User: How does a small protein cover a site where greasy patches alternate with charged side chains and exposed backbone? The target is a clan AA aspartic protease from Bacteroidales, and the binder has 65 residues.

Target: MGMTKSVKFKIVDFSEDGYHWLIECHLNGNGFYLVLDTGASRTVIDKNILGDIELEQHPNSLVLGFNSQTDSVSTATLKSFYIGNVEINNFQVAVSDLSFLSSSYYEISGVKIGGVLGCDFLMNYVTSINIKRQRINFKNIGE

Starting binder: DEDVIDMRPLRRAKTKAERRRVIAEIAEKQERLDGPGYGNYGLVKNPALREARRVLFILRQIDFD

This is the structural model for those sequences.
């Protein structure tokens, strides 16, 4: 069966403040959303969602200062990671402490945010994003 | 088609500079629907959303390897 997989994303309306595009994910069976951001080069996952996954130093690391602390960005290779119902194997992501982002976002939306899904993912796994249907269409194997 | 963002041009980019240019073009399509762009987070009226977008904009500094 040569069917192309697709996954729905949700466009959340903040009225005059605009929209965010959210996609449901699971990591080790734990659910959260990622902000689908086509302006981001790299997928970044909140350190607090990862559990026991081993972290390594990000190549050519950028030090991020969101609050009074600054750290280099780490990386992790995700296992048991799902975008919707589609399993993604061996996907390497940037990792940072995003607890403030998660808290701020939950306050305004009631949604648990685990980070940003960026163009590293989109380039490697996705053929297109259909805005009207609110779906991402995955590459077929061998594309 | 304005309702579809095609990822194939991004896959075909051969340099970092080309990838950044294509990302900007792709992001413009999303930005047309999102209202204030992340770099314009100061225009967001809700303080918690404004702070969330500030962080999201900072995360864009993390680039390809």
């Amino acid at each position: 069966m040569g069917m192309t997989k697709s996954v729905k994303f949700k466009i959340v309306d903040f009225s005059e403040d605009g929209y965010h595009w959210l996609i449901e994910c699971h990591l080790n069976g734990n659910g959260f959303y990622l902000v689908l951001d086509t302006g981001a080069s790299r997928t970044v996952i909140d350190k607090n969602i990862l559990g026991d996954i081993e972290l390594e130093q990000h190549p050519n690391s950028l030090v991020l200062g969101f609050n009074s602390q600054t750290d280099s960005v780490s990386t992790a290779t995700l296992k048991s990671f799902y975008i919707g119902n589609v399993e993604i194997n061996n996907f390497q992501v940037a990792v940072s402490d995003l607890s403030f982002l998660s808290s701020s976002y939950y306050e305004i939306s009631g949604v648990k945010i685990g980070g940003v899904l960026g163009c590293d993912f989109l380039m490697n796994y996705v053929t297109s994003i259909n805005i009207k249907r609110q779906r991402i269409n995955f590459k077929n194997i061998g594309e | 088609d304005e309702d579809v963002i095609d990822m194939r041009p991004l896959r075909r980019a051969k340099t970092k500079a080309e990838r950044r240019r294509v990302i900007a073009e792709i992001a413009e399509k999303q930005e047309r629907l999102d209202g204030p762009g992340y770099g314009n987070y100061g225009l967001v009226k809700n303080p918690a959303l404004r702070e969330a977008r500030r962080v999201l904009f900072i995360l864009r500094q993390i680039d390809f390897d």

Reply: It has to bury the nonpolar surface while leaving polar groups with partners. All structures and binding outcomes here are computational estimates, and none has been measured. Each mutant is compared with the template, the best design up to that point.

User: What do L10F and R11K do in the first helix?

Reply: Together they are predicted to be harmful. Leu10 rests against target Cys119 and Met123, whereas phenylalanine only grazes Met123. Lysine loses Arg11's hydrogen bonds to the target backbone while staying near the target's positive Lys139. Either substitution could be responsible.

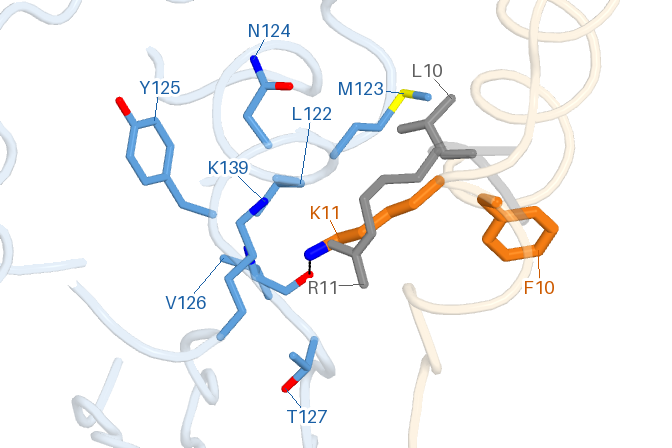
L10F and R11K, with old side chains gray, new ones orange, and target residues including Met123, Val126 and Lys139 blue. Dashes in these pictures mark polar contacts in a single prediction; the discussion ignores those that don't recur across predictions.

User: And D34Q, in the second helix?

Reply: It is predicted to be harmless, with no gain, so the template stays. Glutamine keeps the backbone hydrogen bond to target Tyr19 and trades a bond to target Trp21 for another to Tyr19, while leaning on both residues.

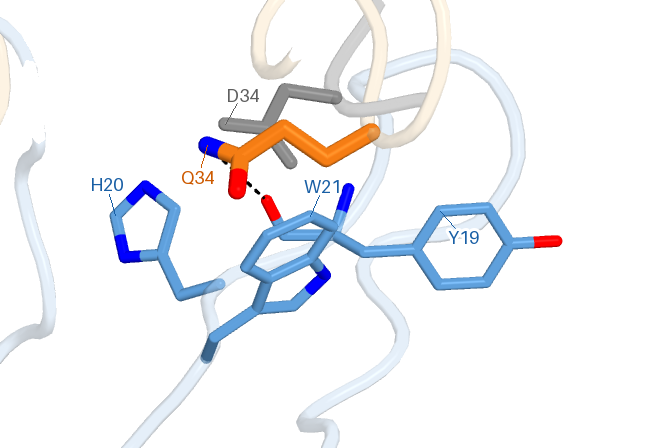
D34Q beside target Tyr19, His20 and Trp21.

User: What about D65N at the binder's tail?

Reply: Predicted binding is weaker. Asp65 forms a salt bridge with target Arg42, while asparagine finds no lasting partner. Their shapes are similar, so charge probably matters.

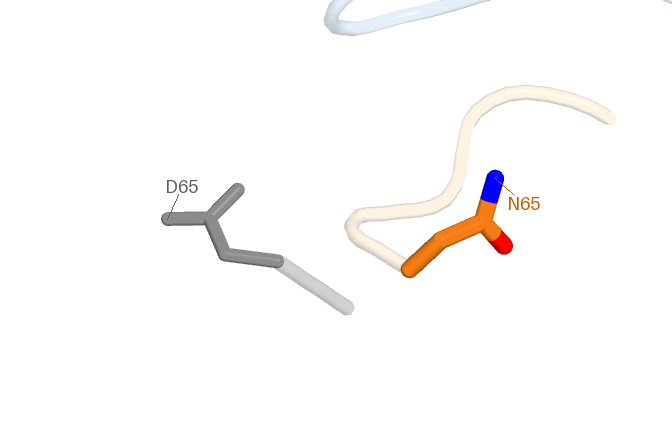
D65N, with the old binder overlaid on the new pose and no target residue near enough to draw.

User: Suppose I5Y, M7L, L33F and A48F come together?

Reply: That brings a large predicted loss. Tyr5 and Leu7 preserve the backbone pairing with the target, and both phenylalanines add contacts. Elsewhere, the tail's salt bridge and binder Arg11's bond to target Met123 disappear. No single substitution can be blamed.

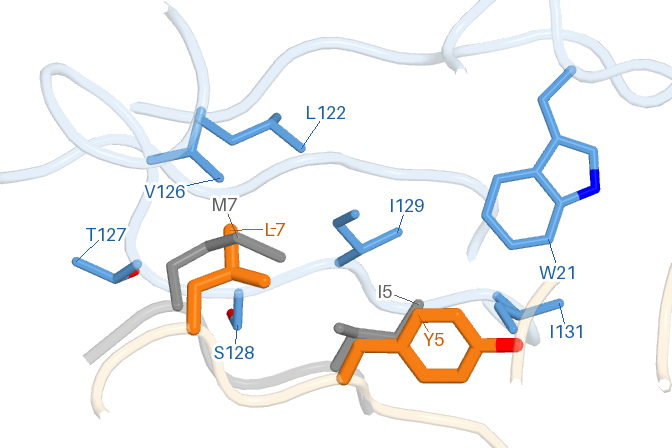
I5Y and M7L near target Trp21, Thr127, Ile129 and Ile131.

User: How about I26V, K45A, L49G and F64R?

Reply: Predicted binding is far weaker, and the mutant cannot be placed reliably. In the template, Leu49 meets target Phe14 and Ile108, and Phe64 meets target Cys119 and Met123. Removing those nonpolar side chains may contribute, although the other substitutions also alter interface residues.

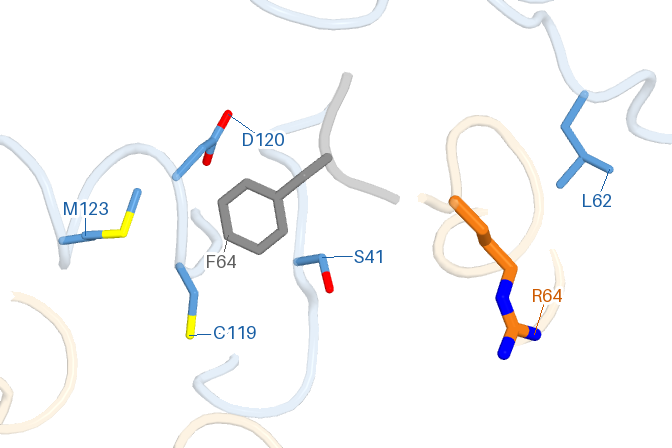
F64R overlaid on the template's pose, near target Cys119, Asp120 and Met123.

User: What does L10W do alone?

Reply: It is predicted to be harmful. Tryptophan keeps leucine's contact with target Met123 but loses Cys119. Phenylalanine also loses it, suggesting that rings fit this spot poorly.

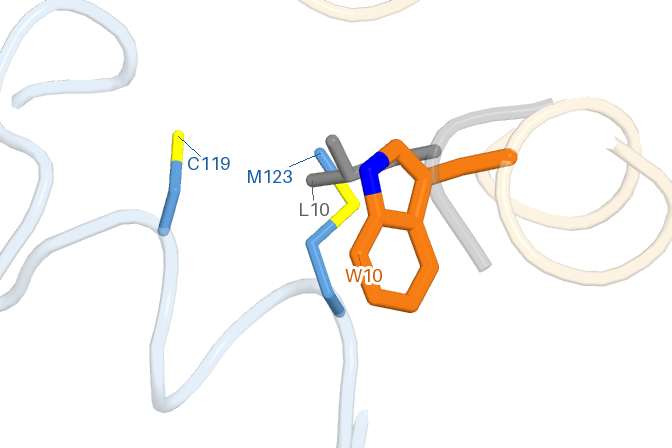
L10W with target Cys119 and Met123.

User: And L49W, in the third helix?

Reply: This mutant shows a predicted loss. Tryptophan retains target Phe14 and Ile108, leaves Asp17, and reaches His20, Tyr105 and Ser109. The distant tail's salt bridge also vanishes, so the cause may not be local.

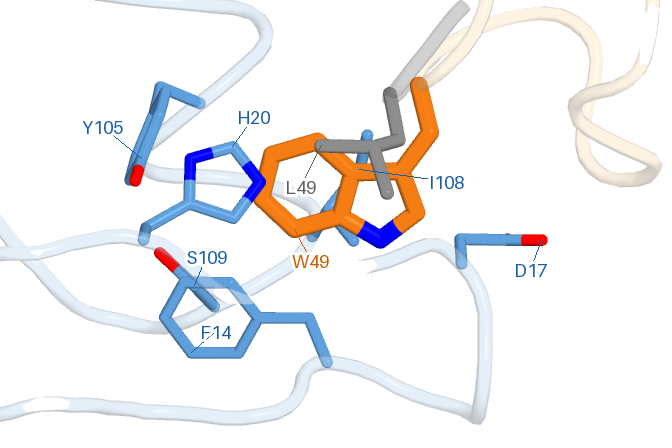
L49W among target Phe14, His20, Tyr105 and Ile108.

User: What happens with V55L?

Reply: Predicted binding weakens. Like valine, leucine at this third-helix position touches target Phe66 and Leu101, and it adds Phe100. The contacts do not explain the loss.

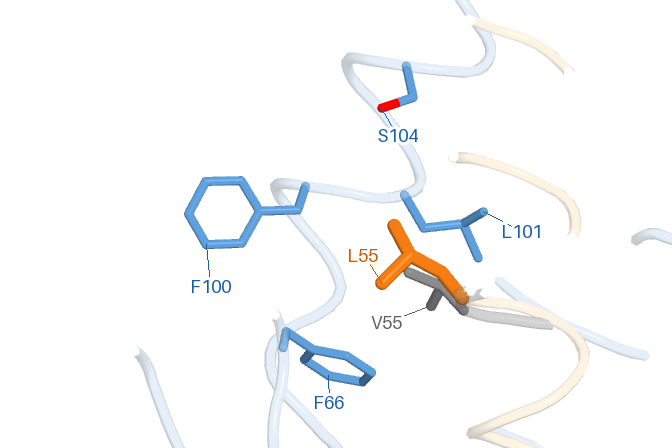
V55L beside target Phe66, Phe100 and Leu101.

User: And E51V, one turn earlier?

Reply: It is predicted to be harmful. Glu51 lies against target Phe100, which valine scarcely reaches. Glutamate's longer carbon chain may supply useful packing despite its charged tip.

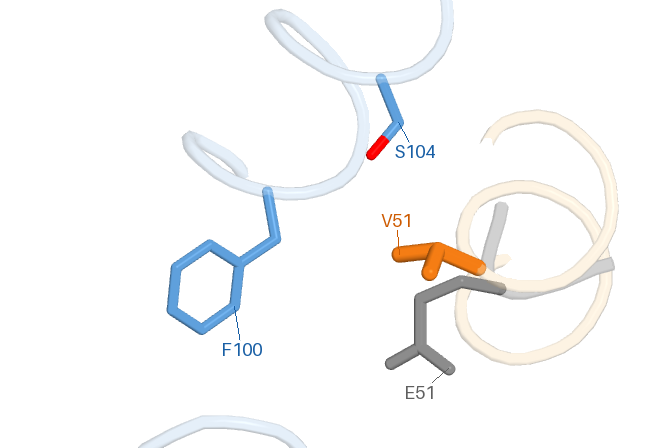
E51V with target Phe100 and Ser104.

User: What about L59Y, further along that helix?

Reply: The result is a predicted loss. Tyrosine keeps target Phe66, exchanges Leu98 for Val44, and hydrogen-bonds to Ser96. Meanwhile binder Ile62 loses target Val44 and Leu64, so the ring may displace its neighbour.

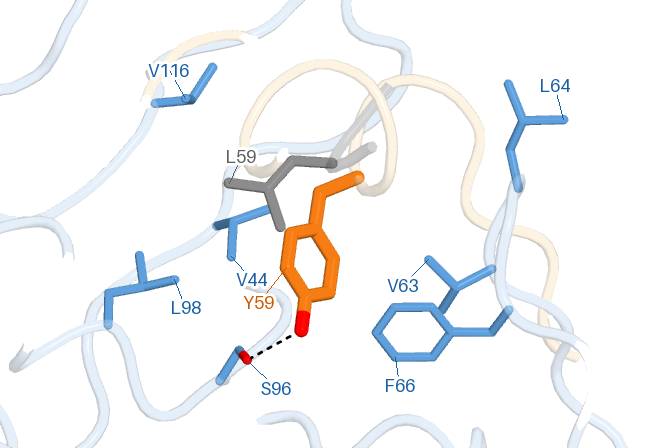
L59Y among target Val44, Phe66, Ser96 and Leu98.

User: How do R8H and I23T fare?

Reply: Predicted binding is weaker. Either residue at position 8 only brushes target Thr127. In the second helix, Ile23 sits against target Gly39, Ser41 and Cys119, and the smaller, polar threonine gives up most of that. It is the likelier cause, though not isolated.

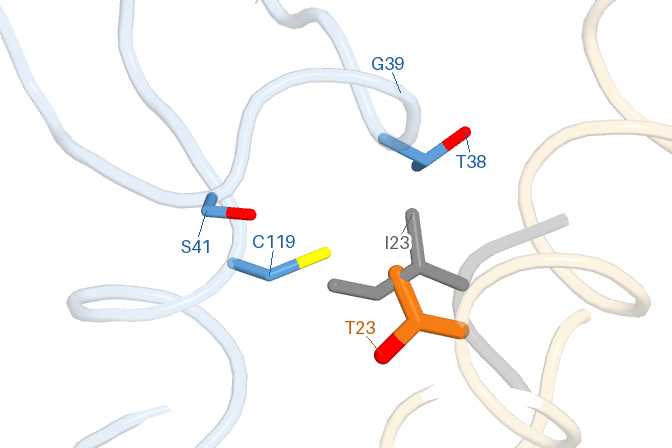
I23T near target Gly39, Ser41 and Cys119.

User: And I23L?

Reply: Predicted binding is essentially unchanged, and the template keeps isoleucine. Leucine loses target Gly39 and Ser41 but holds Cys119, suggesting that nonpolar contact there matters more than exact shape.

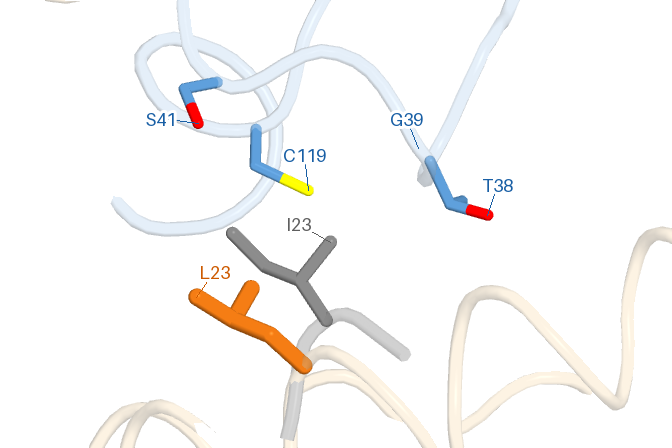
I23L near target Gly39, Ser41 and Cys119.

User: What does L33F do alone?

Reply: It is predicted to be helpful, and this mutant becomes the template. Both side chains reach from the second helix to target Ile131, so the contacts offer no clear reason, though the ring may fill the space better. The earlier group containing L33F conceals this benefit.

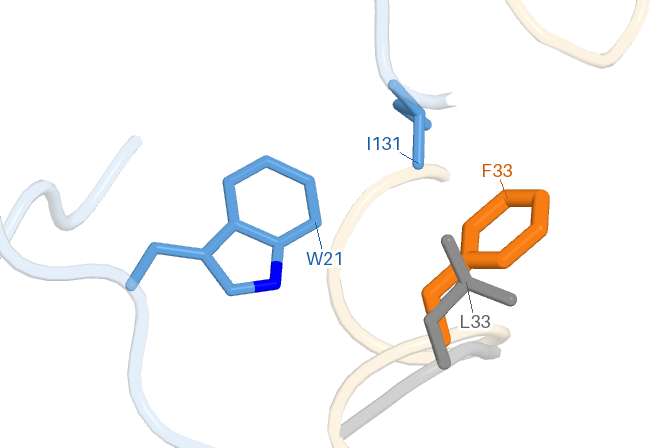
L33F beside target Trp21 and Ile131.

User: What about adding E2I, D3E, A27Q and D34W?

Reply: They give a large predicted loss. Position 2 stays peripheral, and Glu3 loses target Lys132. Gln27 meets target Gly39 as binder Ile23 leaves it, while Trp34 settles against target Ile11 and Tyr19. Crowding along the second helix is one possible explanation.

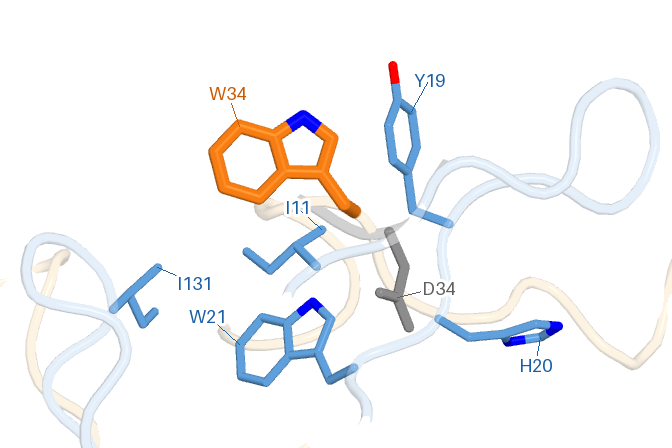
D34W among target Ile11, Tyr19 and Trp21.

User: And M7L with D34L?

Reply: Predicted binding is stronger, and both join the template. Leu7 keeps methionine's contacts and adds target Ser128. Leu34 gives up aspartate's hydrogen bond to target Trp21 but lies against it and Tyr19. A nonpolar side chain plausibly suits those aromatics, although the credit cannot be divided.

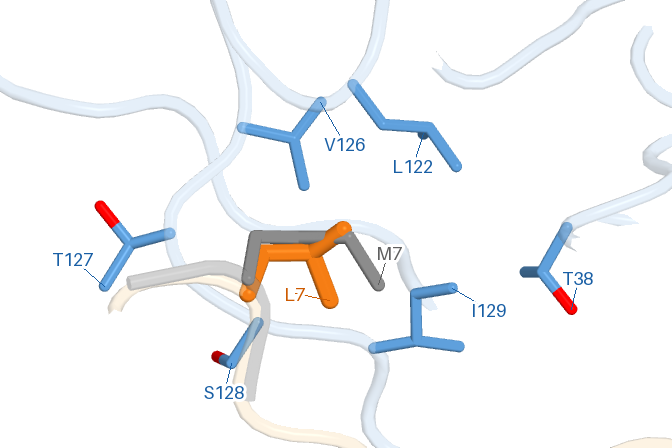
M7L with target Leu122, Val126, Thr127, Ser128 and Ile129.

User: What follows from L49F and R60I?

Reply: The pair is predicted to be very harmful. Phe49 adds target His20 and Tyr105, but Ile60, in the third helix, cannot make arginine's salt bridge to target Asp37. Binder Tyr38 also loses its packing against target His20 and Asp37. Both lost charge and added bulk may contribute.

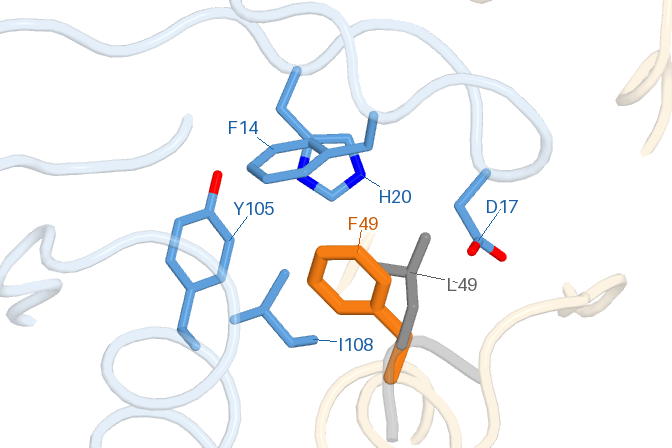
L49F among target Phe14, His20, Tyr105 and Ile108.

User: How about the loop substitutions Y38L and D63R?

Reply: They produce a predicted loss. Tyr38 contacts target His20 and hydrogen-bonds to Asp37, while leucine, lacking the ring and hydroxyl, hardly reaches either. Position 63 makes little contact before or after, though a positive charge near target Arg42 could also be unfavourable.

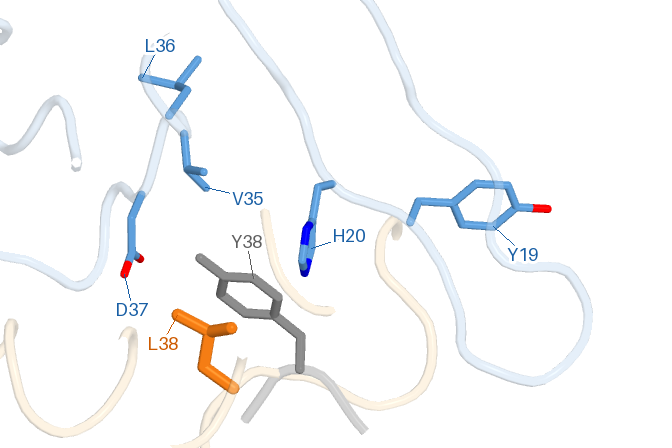
Y38L near target His20 and Asp37.

User: And D3N, I26L, A48L and R53N?

Reply: This is a predicted gain, and all four enter the template. Asn3 picks up target Lys132, and Leu26 replaces packing against target Thr38 with a backbone hydrogen bond. Leu48 reaches target Glu107 and Ile108, where alanine only skims the latter. Asn53 retains arginine's bond to target His20 but loses the one to Asp17. Their separate contributions are unknown.

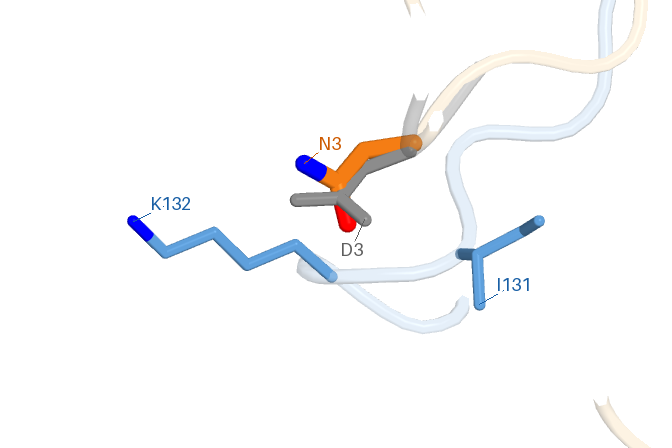
D3N beside target Ile131 and Lys132.

User: What do L7Y, Q30L, R54I and D63N do?

Reply: Predicted binding is much weaker, and the binder shifts position. Asn63 bonds to target Arg42, but Tyr7, Leu30 and Ile54 have no stable contacts. Leucine cannot reproduce Gln30's hydrogen bonds to target Leu36 and Thr38, and tyrosine may be too bulky for Leu7's place. Either might unseat the binder.

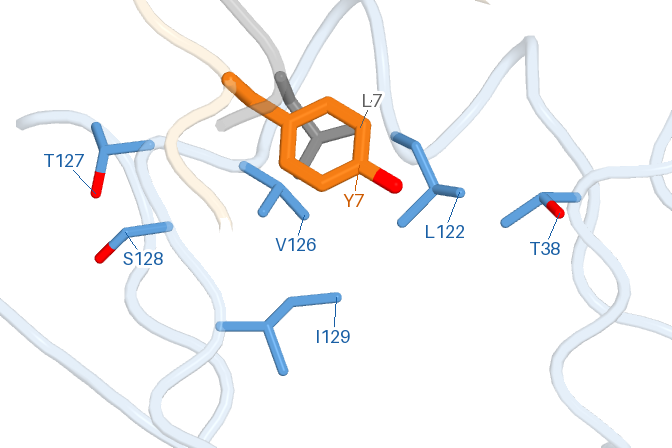
L7Y with target Leu122, Val126, Thr127 and Ile129.

User: Which design is best overall?

Reply: It is the template carrying D3N, M7L, I26L, L33F, D34L, A48L and R53N, whose predicted binding is far stronger than the starting binder's, with a confidently modelled interface.

Final binder: DENVIDLRPLRRAKTKAERRRVIAELAEKQERFLGPGYGNYGLVKNPLLREANRVLFILRQIDFD

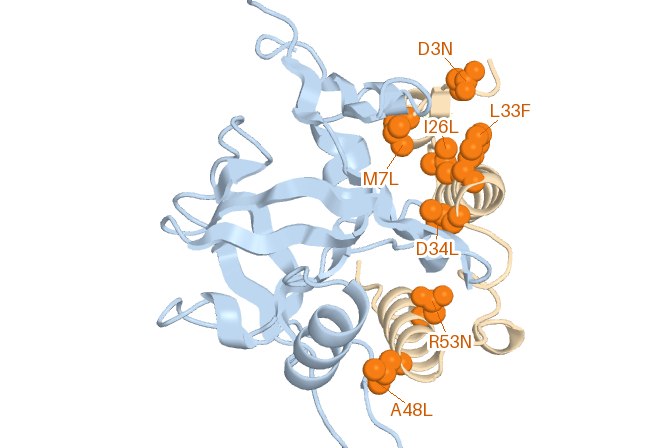
The final complex, with the target pale blue, the binder pale orange and the substituted side chains as orange spheres.

User: So what does this target want from a binder?

Reply: The predictions favor backbone pairing flanked by well-fitted nonpolar side chains. Binder positions 3, 5 and 7 pair with target Ile131, Ile129 and Thr127. Nearby, binder Phe33 and Leu34 cover the patch around target Trp21, with Phe33 the only predicted gain traced to a single substitution. Aliphatic residues suit binder positions 10 and 23 near target Cys119, and 48 and 49 near target Ile108.

The favored designs also give polar groups partners. Binder Gln30 bonds to target Leu36 and Thr38, binder Tyr38 and Arg60 engage target Asp37, and binder position 53 bonds to target His20, though none of these is varied alone. Keeping binder Glu51 and Asp65 is favored in the starting design, although the tail's salt bridge is absent from the final model.

The predictions argue against aromatic rings at binder positions 10, 49 and 59, and against enlarging Val55 to leucine. A larger side chain can touch more of this target and still weaken predicted binding.